The target was phosphoglycerate mutase from Flavobacterium, possibly a single domain of it: MTHNQPLNATTLFLIRHAEKLDDTKNTTLSAEGFERAEFWKNYFKDTKIDSFYSSGFQRARRTCQPMAFERDQQVNIYKNHQMDLKKIIEKKKGKTLLIVGHSNRIPTFINTLLGQEKYPEITEPEFGNLYIIKEIDGEISSQLIVPKKEENASV

The starting binder was a nanobody of 124 residues: QVQLQESGGGLVQTGGSLRLSCKASGRPFSEMDMAWSRQAPGKQREFVASINWEDDSTYYSGSVKGRFTVSRDNAKETVYLQMNDLKPEDSAVYYCAALVLEDAGDIYILRRYWGRGTQVTVSS

A model of the two together, with the target as the first chain:
Amino acid sequence: MTHNQPLNATTLFLIRHAEKLDDTKNTTLSAEGFERAEFWKNYFKDTKIDSFYSSGFQRARRTCQPMAFERDQQVNIYKNHQMDLKKIIEKKKGKTLLIVGHSNRIPTFINTLLGQEKYPEITEPEFGNLYIIKEIDGEISSQLIVPKKEENASV
Amino acid sequence: QVQLQESGGGLVQTGGSLRLSCKASGRPFSEMDMAWSRQAPGKQREFVASINWEDDSTYYSGSVKGRFTVSRDNAKETVYLQMNDLKPEDSAVYYCAALVLEDAGDIYILRRYWGRGTQVTVSS
């Protein structure tokens, strides 16, 4: 028997929406933002993603739209700017998810899950952060990376 | 609930042009993001272009950028794909898609609906 991977590993990828066009309430992506959406599509091209989650804002939806569309997958829109990562992990055991959110929410979602203030609020124009949460047999780990243009997701 | 009907496919020579249309019905057209994809025999379906209902912003795959233009006519409830400078590698079945926000209780789902497709064949 050559089974190398735990069948119940749950993986969450969390990213901020890409660069926005302007400061209006429901603005779209800038030209740079569309390039970053393409970057994420290519970065995850060999990674199975079982579900996509996004806020309702178009800048968030359009950040994952290229890859979700190409995969013939729908996007789940979380309501009221709230997401309980513990409940998501419980519902989606053994699955891999991509979650697109906002600078003032993603660290809060993760810190609440971890029970500690590990990640600061994203207060700079940081659009390249990738937060990786893994749950294996009740144990949760987290890491933050900033992928380079020529890297692919290894997870 | 959403129905999509593509038209305008056919045979065209290399370097030629073709315009595809997709008529949408079943839900208000102003609530739909519209997109095009294509699938050649033996290959996976690939994204071609999309247009956002909120502000008509567009997005193109690298393989068609600069040659194809997506647009919409809300009065006719129709999305178009203008294909210029066609190449043999553009030969495929072209599918129209609609992305519609649906309320699913605790979340919304951005659901995708597909048309039946229209064949485009580019000869040398």

Residues are numbered sequentially along each chain, not by an antibody scheme. No experiment stands behind these structures or binding outcomes; all are predictions.

The site combined a helical surface with a neighbouring strand and loops. On the helical side, target F69 lay against the nanobody's CDR1, CDR3 and framework, while CDR2 met target Q58, R61 and R62. CDR3 also ran along the target strand, making backbone hydrogen bonds to V75 and I77 and reaching K79 just beyond. Each mutant was compared with its parent, the best design up to that point.

## Mutant 1: N52S, Y59Q, R111Y

With N52S, Y59Q and R111Y, predicted binding went up. In CDR2, Y59 had rested against target F34 and P66 and hydrogen-bonded to E38. Glutamine gave up that bond, kept the packing and bonded to both the side chain and backbone of target R62. The shorter S52 lost asparagine's hydrogen bond to target Q58, while Y111 in CDR3 settled against target Q74, which arginine had only grazed. Framework F47 also gained contact with target P66. This comparison could not apportion the credit, and all three replacements passed into the new parent.

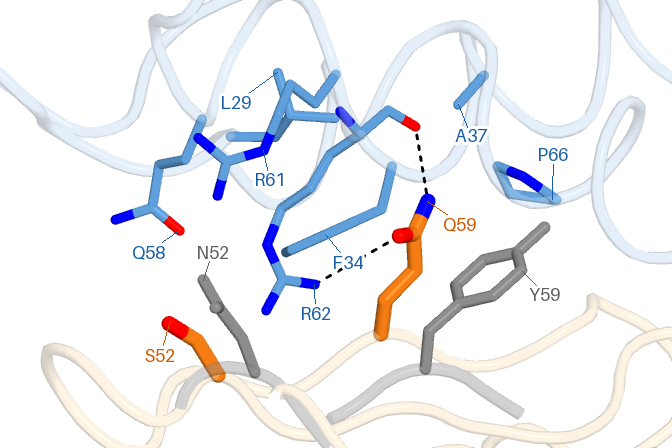
Y59Q and N52S near target F34, Q58, R62 and P66, with old side chains gray, new ones orange and target residues blue. The close-ups each come from a single predicted structure, whose polar contacts are dashed; the discussion ignores those that don't recur across predictions.

## Mutant 2: A35M, A97M, R112V

Predicted affinity after A35M, A97M and R112V stood below the parent's. Binder A35 and A97 both lay against target F69, and R112 touched that ring while forming a salt bridge with target D72. The mutant could not be placed reliably on the target. Methionines may have crowded the ring, but their effect could not be separated from that of valine.

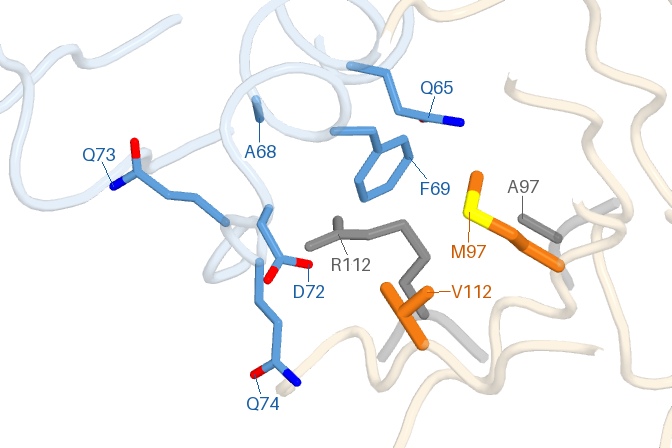
R112V and A97M around target F69, D72 and Q73.

## Mutant 3: S50D, S57W, G105D

The S50D, S57W, G105D mutant showed greatly reduced binding in the prediction. In the parent, CDR2 S57 touched target T28 and hydrogen-bonded to Q58 and R62, S50 brushed R62, and the backbone of CDR3 G105 bonded to target K79. No dependable model of the complex emerged. Tryptophan in place of a small, closely bonded serine was a plausible cause, though either aspartate could have contributed.

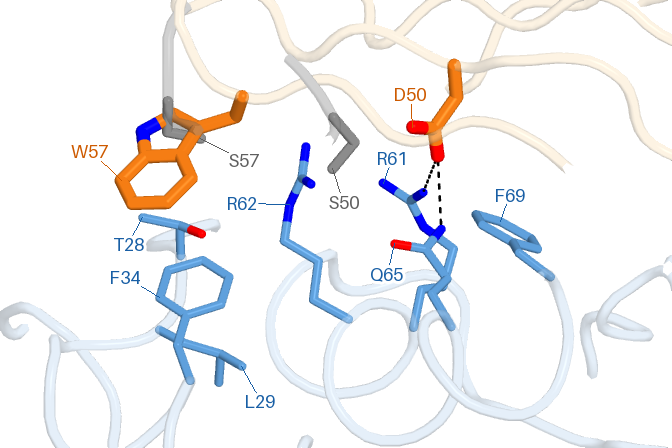
S57W and S50D near target T28, R61 and R62.

## Mutant 4: L99G

For L99G, the takeaway was that computed binding deteriorated sharply. This CDR3 leucine had lain against target Q65 and F69, and without it the binding geometry became uncertain. Glycine removes the side chain and loosens the backbone, so it probably left the aromatic ring less covered and the loop less ordered.

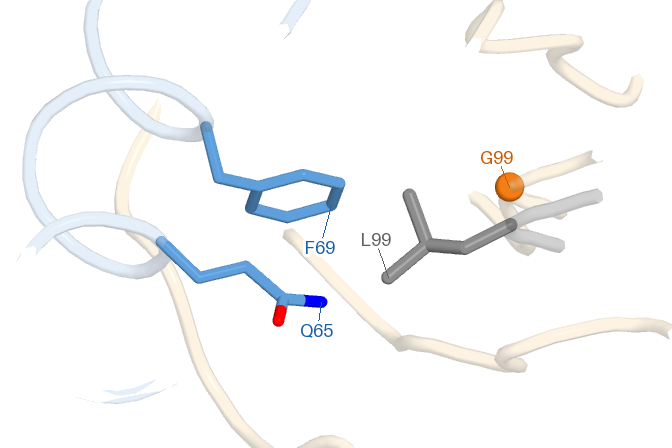
L99G beside target Q65 and F69.

## Mutant 5: Q59Y

When Q59Y restored the original CDR2 tyrosine, predicted binding went down, and no trustworthy arrangement was found. This isolated one replacement from the first mutant and supported glutamine in this background. Both residues could touch target F34 and P66, so the advantage probably came from the amide's hydrogen bonds to target R62.

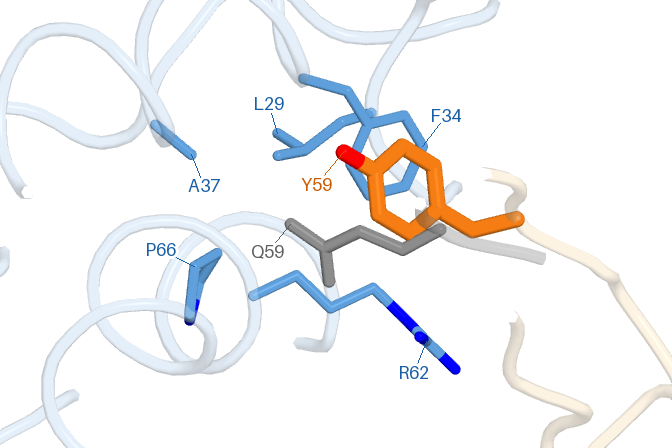
Q59Y among target F34, R62 and P66.

## Mutant 6: S57T, D106P, I109A

Modelled affinity after S57T, D106P and I109A stood far below the parent's, with the mutant's position unresolved. Threonine retained a hydroxyl but added a methyl group where binder S57 met target T28, Q58 and R62. In CDR3, proline constrained the backbone at D106, which had only skimmed target K79, and alanine shortened the side chain lying against target Q74. Any of these could have been responsible.

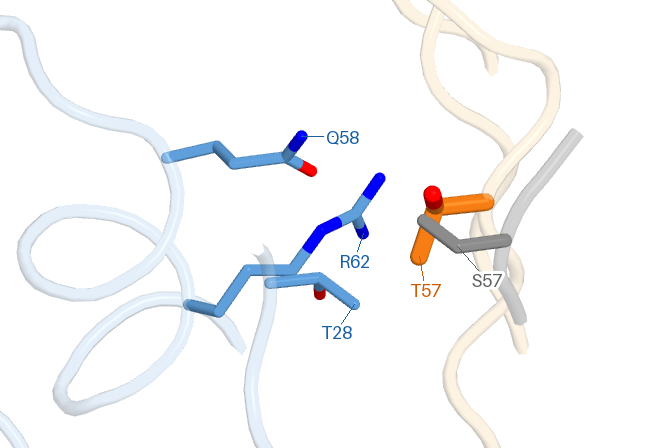
S57T beside target T28, Q58 and R62.

## Mutant 7: Y108A

The Y108A mutant showed reduced predicted binding. Alanine preserved the backbone hydrogen bond to target I77 but lost the ring's packing against I77 and K79. Target K79 also lost its salt bridge to binder D103 and its hydrogen bond to G105. The tyrosine therefore appeared to organize the tip of CDR3 around the lysine.

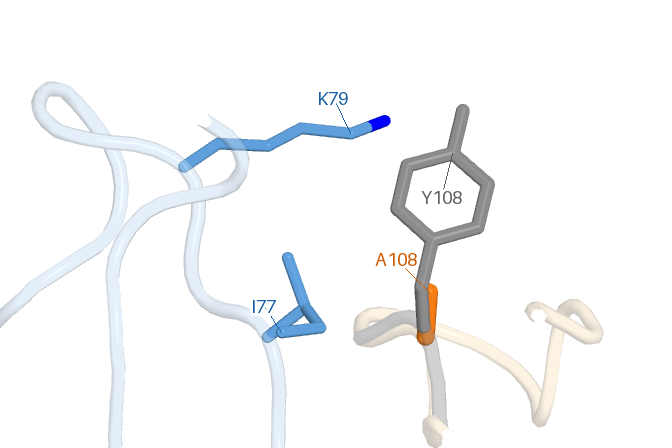
Y108A beside target I77 and K79.

## Mutant 8: L101G

The verdict on L101G was that computed binding deteriorated. This CDR3 leucine had made a nonpolar contact with target I77, and the glycine mutant gave no reliable complex. Lost hydrophobic burial, a more flexible loop, or both could account for the result.

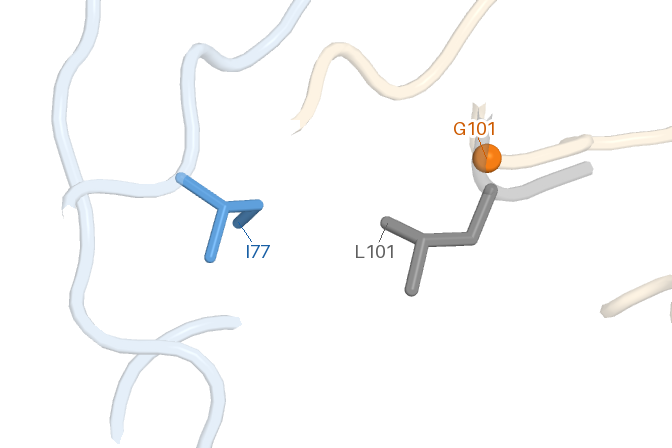
L101G beside target I77.

## Mutant 9: Y108F

With Y108F, predicted binding went down. Phenylalanine kept the backbone bond to target I77 and the packing against I77 and K79, so the contacts did not explain the decline. The tyrosine hydroxyl seemed to matter, though its role remained unclear.

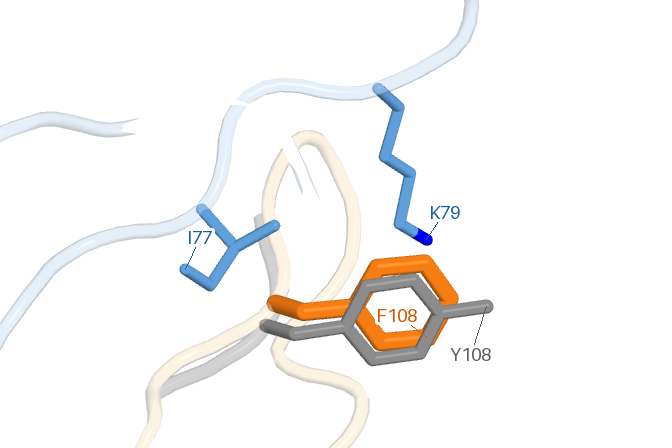
Y108F beside target I77 and K79.

## Mutant 10: D33E

Predicted affinity after D33E stood far above the parent's. The CDR1 aspartate had already formed a salt bridge with target R61. Glutamate kept it and added a hydrogen bond to target Q65, while binder W53 came to rest against R61. An extra methylene probably let the same charge sit more favorably between these residues of the target helix. This mutant became the parent.

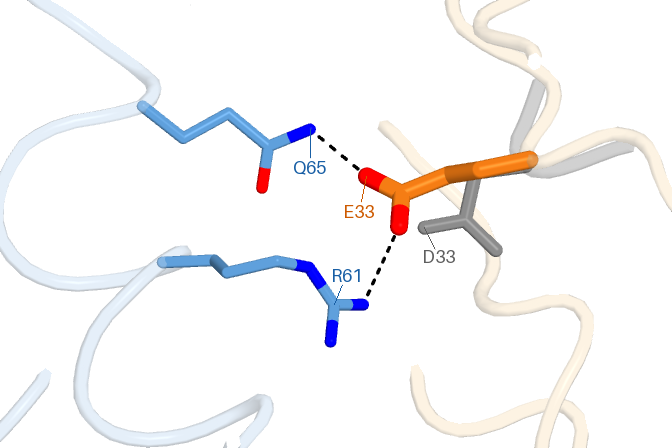
D33E beside target R61 and Q65.

## Mutant 11: R112I

The R112I mutant showed improved binding in the prediction. Isoleucine surrendered the CDR3 arginine's salt bridge with target D72 and its hydrogen bond to the backbone of Q73, yet stayed against F69 and D72. Framework R45 gained contact with target E70. Exposed salt bridges often yield little once the cost of shedding water is paid, and a compact hydrophobic side chain may have suited the edge of F69 better. The replacement was carried forward.

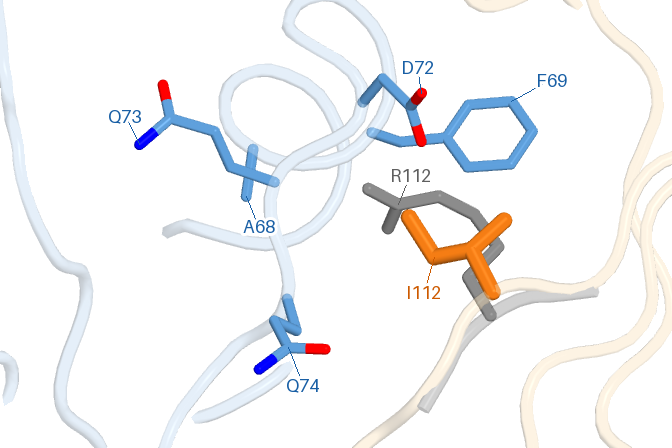
R112I near target F69, D72 and Q73.

## Mutant 12: G105A

For G105A, the upshot was that modelled binding held about steady. The hydrogen bond to target K79 came from the binder's backbone, and alanine preserved it. Binder I107 gained contact with target Y53, without evident benefit. The loop seemed to tolerate a methyl group here, but the parent was retained.

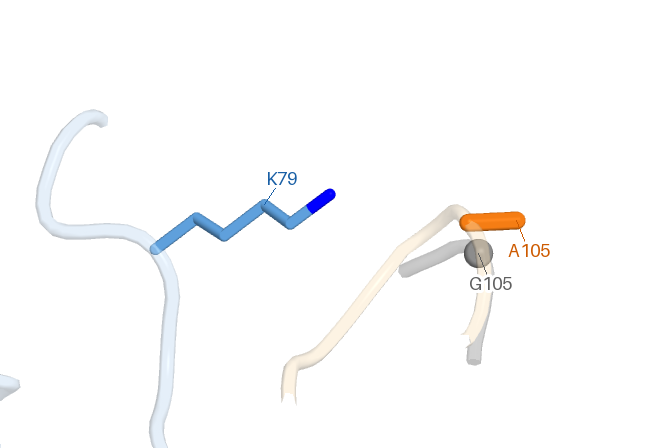
G105A beside target K79.

## Mutant 13: E54N, A104S, Y111P

With E54N, A104S and Y111P, predicted binding stayed roughly put. CDR2 N54 lacked the glutamate's salt bridge to target R61, P111 only grazed target Q74, and position 104 remained without a lasting contact. Binder S37 and A97 also drew away from target F69. The contacts did not show why these losses were tolerated, although binder E33 may have sufficed as the partner for R61. The parent was unchanged.

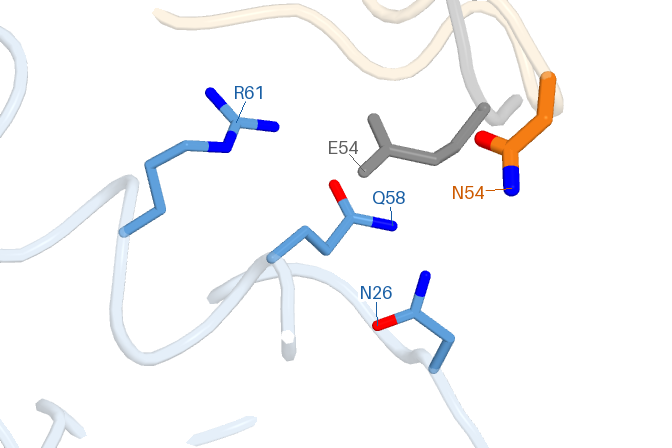
E54N near target N26, Q58 and R61.

## Mutant 14: E33Y, E54T, L99S

Computed affinity after E33Y, E54T and L99S stood far below the parent's. Binder Y33 made hydrogen bonds to target R62 and Q65 and reached F69, and L110 gained packing along the target strand. However, neither Y33 nor T54 could form a salt bridge with target R61, and binder W53 lost contact with it. S99 still touched target F69 but no longer Q65, while binder S37 and F47 slipped from target F69 and E70, respectively. Leaving R61 without its acidic partners and shrinking the leucine were both plausible causes, but could not be disentangled.

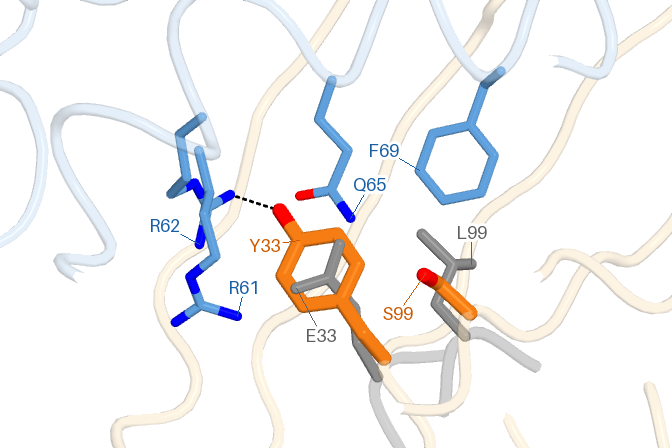
E33Y and L99S near target R61, R62, Q65 and F69.

## Mutant 15: I112T

The I112T mutant showed reduced predicted binding. Threonine still touched target F69 but lost contact with D72. It branches like isoleucine but is shorter and polar, which suggested that this position benefited from nonpolar bulk and reach.

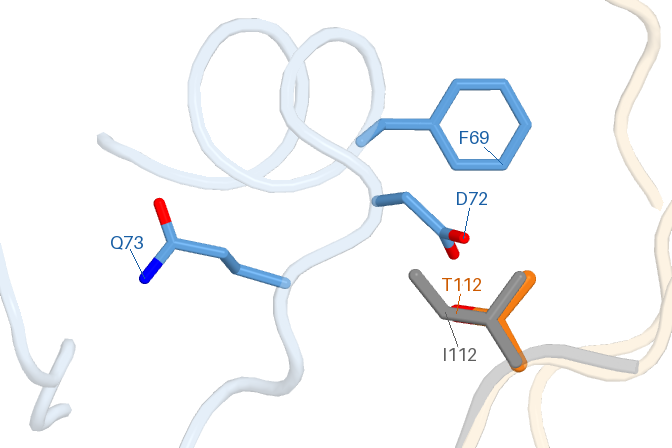
I112T near target F69, D72 and Q73.

## What the target asked of a binder

The best design was mutant 11, which carried D33E, N52S, Y59Q, R111Y and R112I. It was predicted to bind far better than the starting nanobody, with a confidently modelled interface.

Its sequence was: QVQLQESGGGLVQTGGSLRLSCKASGRPFSEMEMAWSRQAPGKQREFVASISWEDDSTQYSGSVKGRFTVSRDNAKETVYLQMNDLKPEDSAVYYCAALVLEDAGDIYILYIYWGRGTQVTVSS

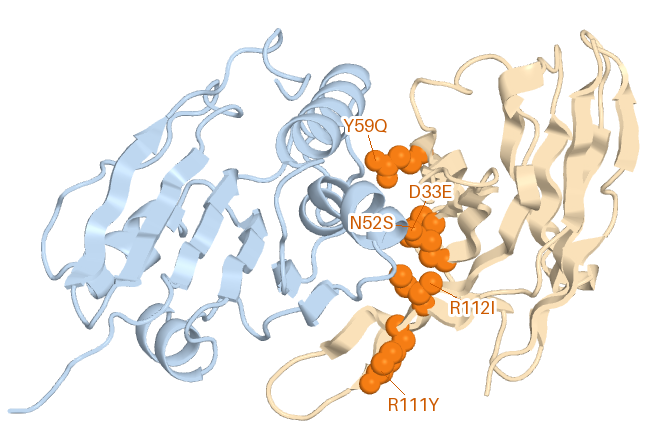
The final complex, with the target pale blue, the binder pale orange and side chains that differ from the start as orange spheres.

Around target F69, the predictions favored a largely nonpolar enclosure, with binder L99 and I112 alongside A35, A97, F47 and W114. Glycine at 99 and threonine at 112 were each disfavored. Enlarging the alanines also fared poorly, though only in combination with another replacement.

On the polar part of the helix, they favored well-placed hydrogen bonds and charge: glutamate at binder position 33 for target R61, and glutamine at 59 for target R62. Serine at 57 looked worth keeping, although it was never replaced alone. The acid at 54 appeared dispensable in a mutant that retained E33.

Along the target strand, they favored backbone pairing supported by binder L101 against target I77, and Y108, with its hydroxyl, against I77 and K79. Positions 104, 105 and 111 tolerated some change. The clearest things to avoid were stripping the side chains that covered target F69 and I77 and, less certainly, leaving target R61 without an acidic partner.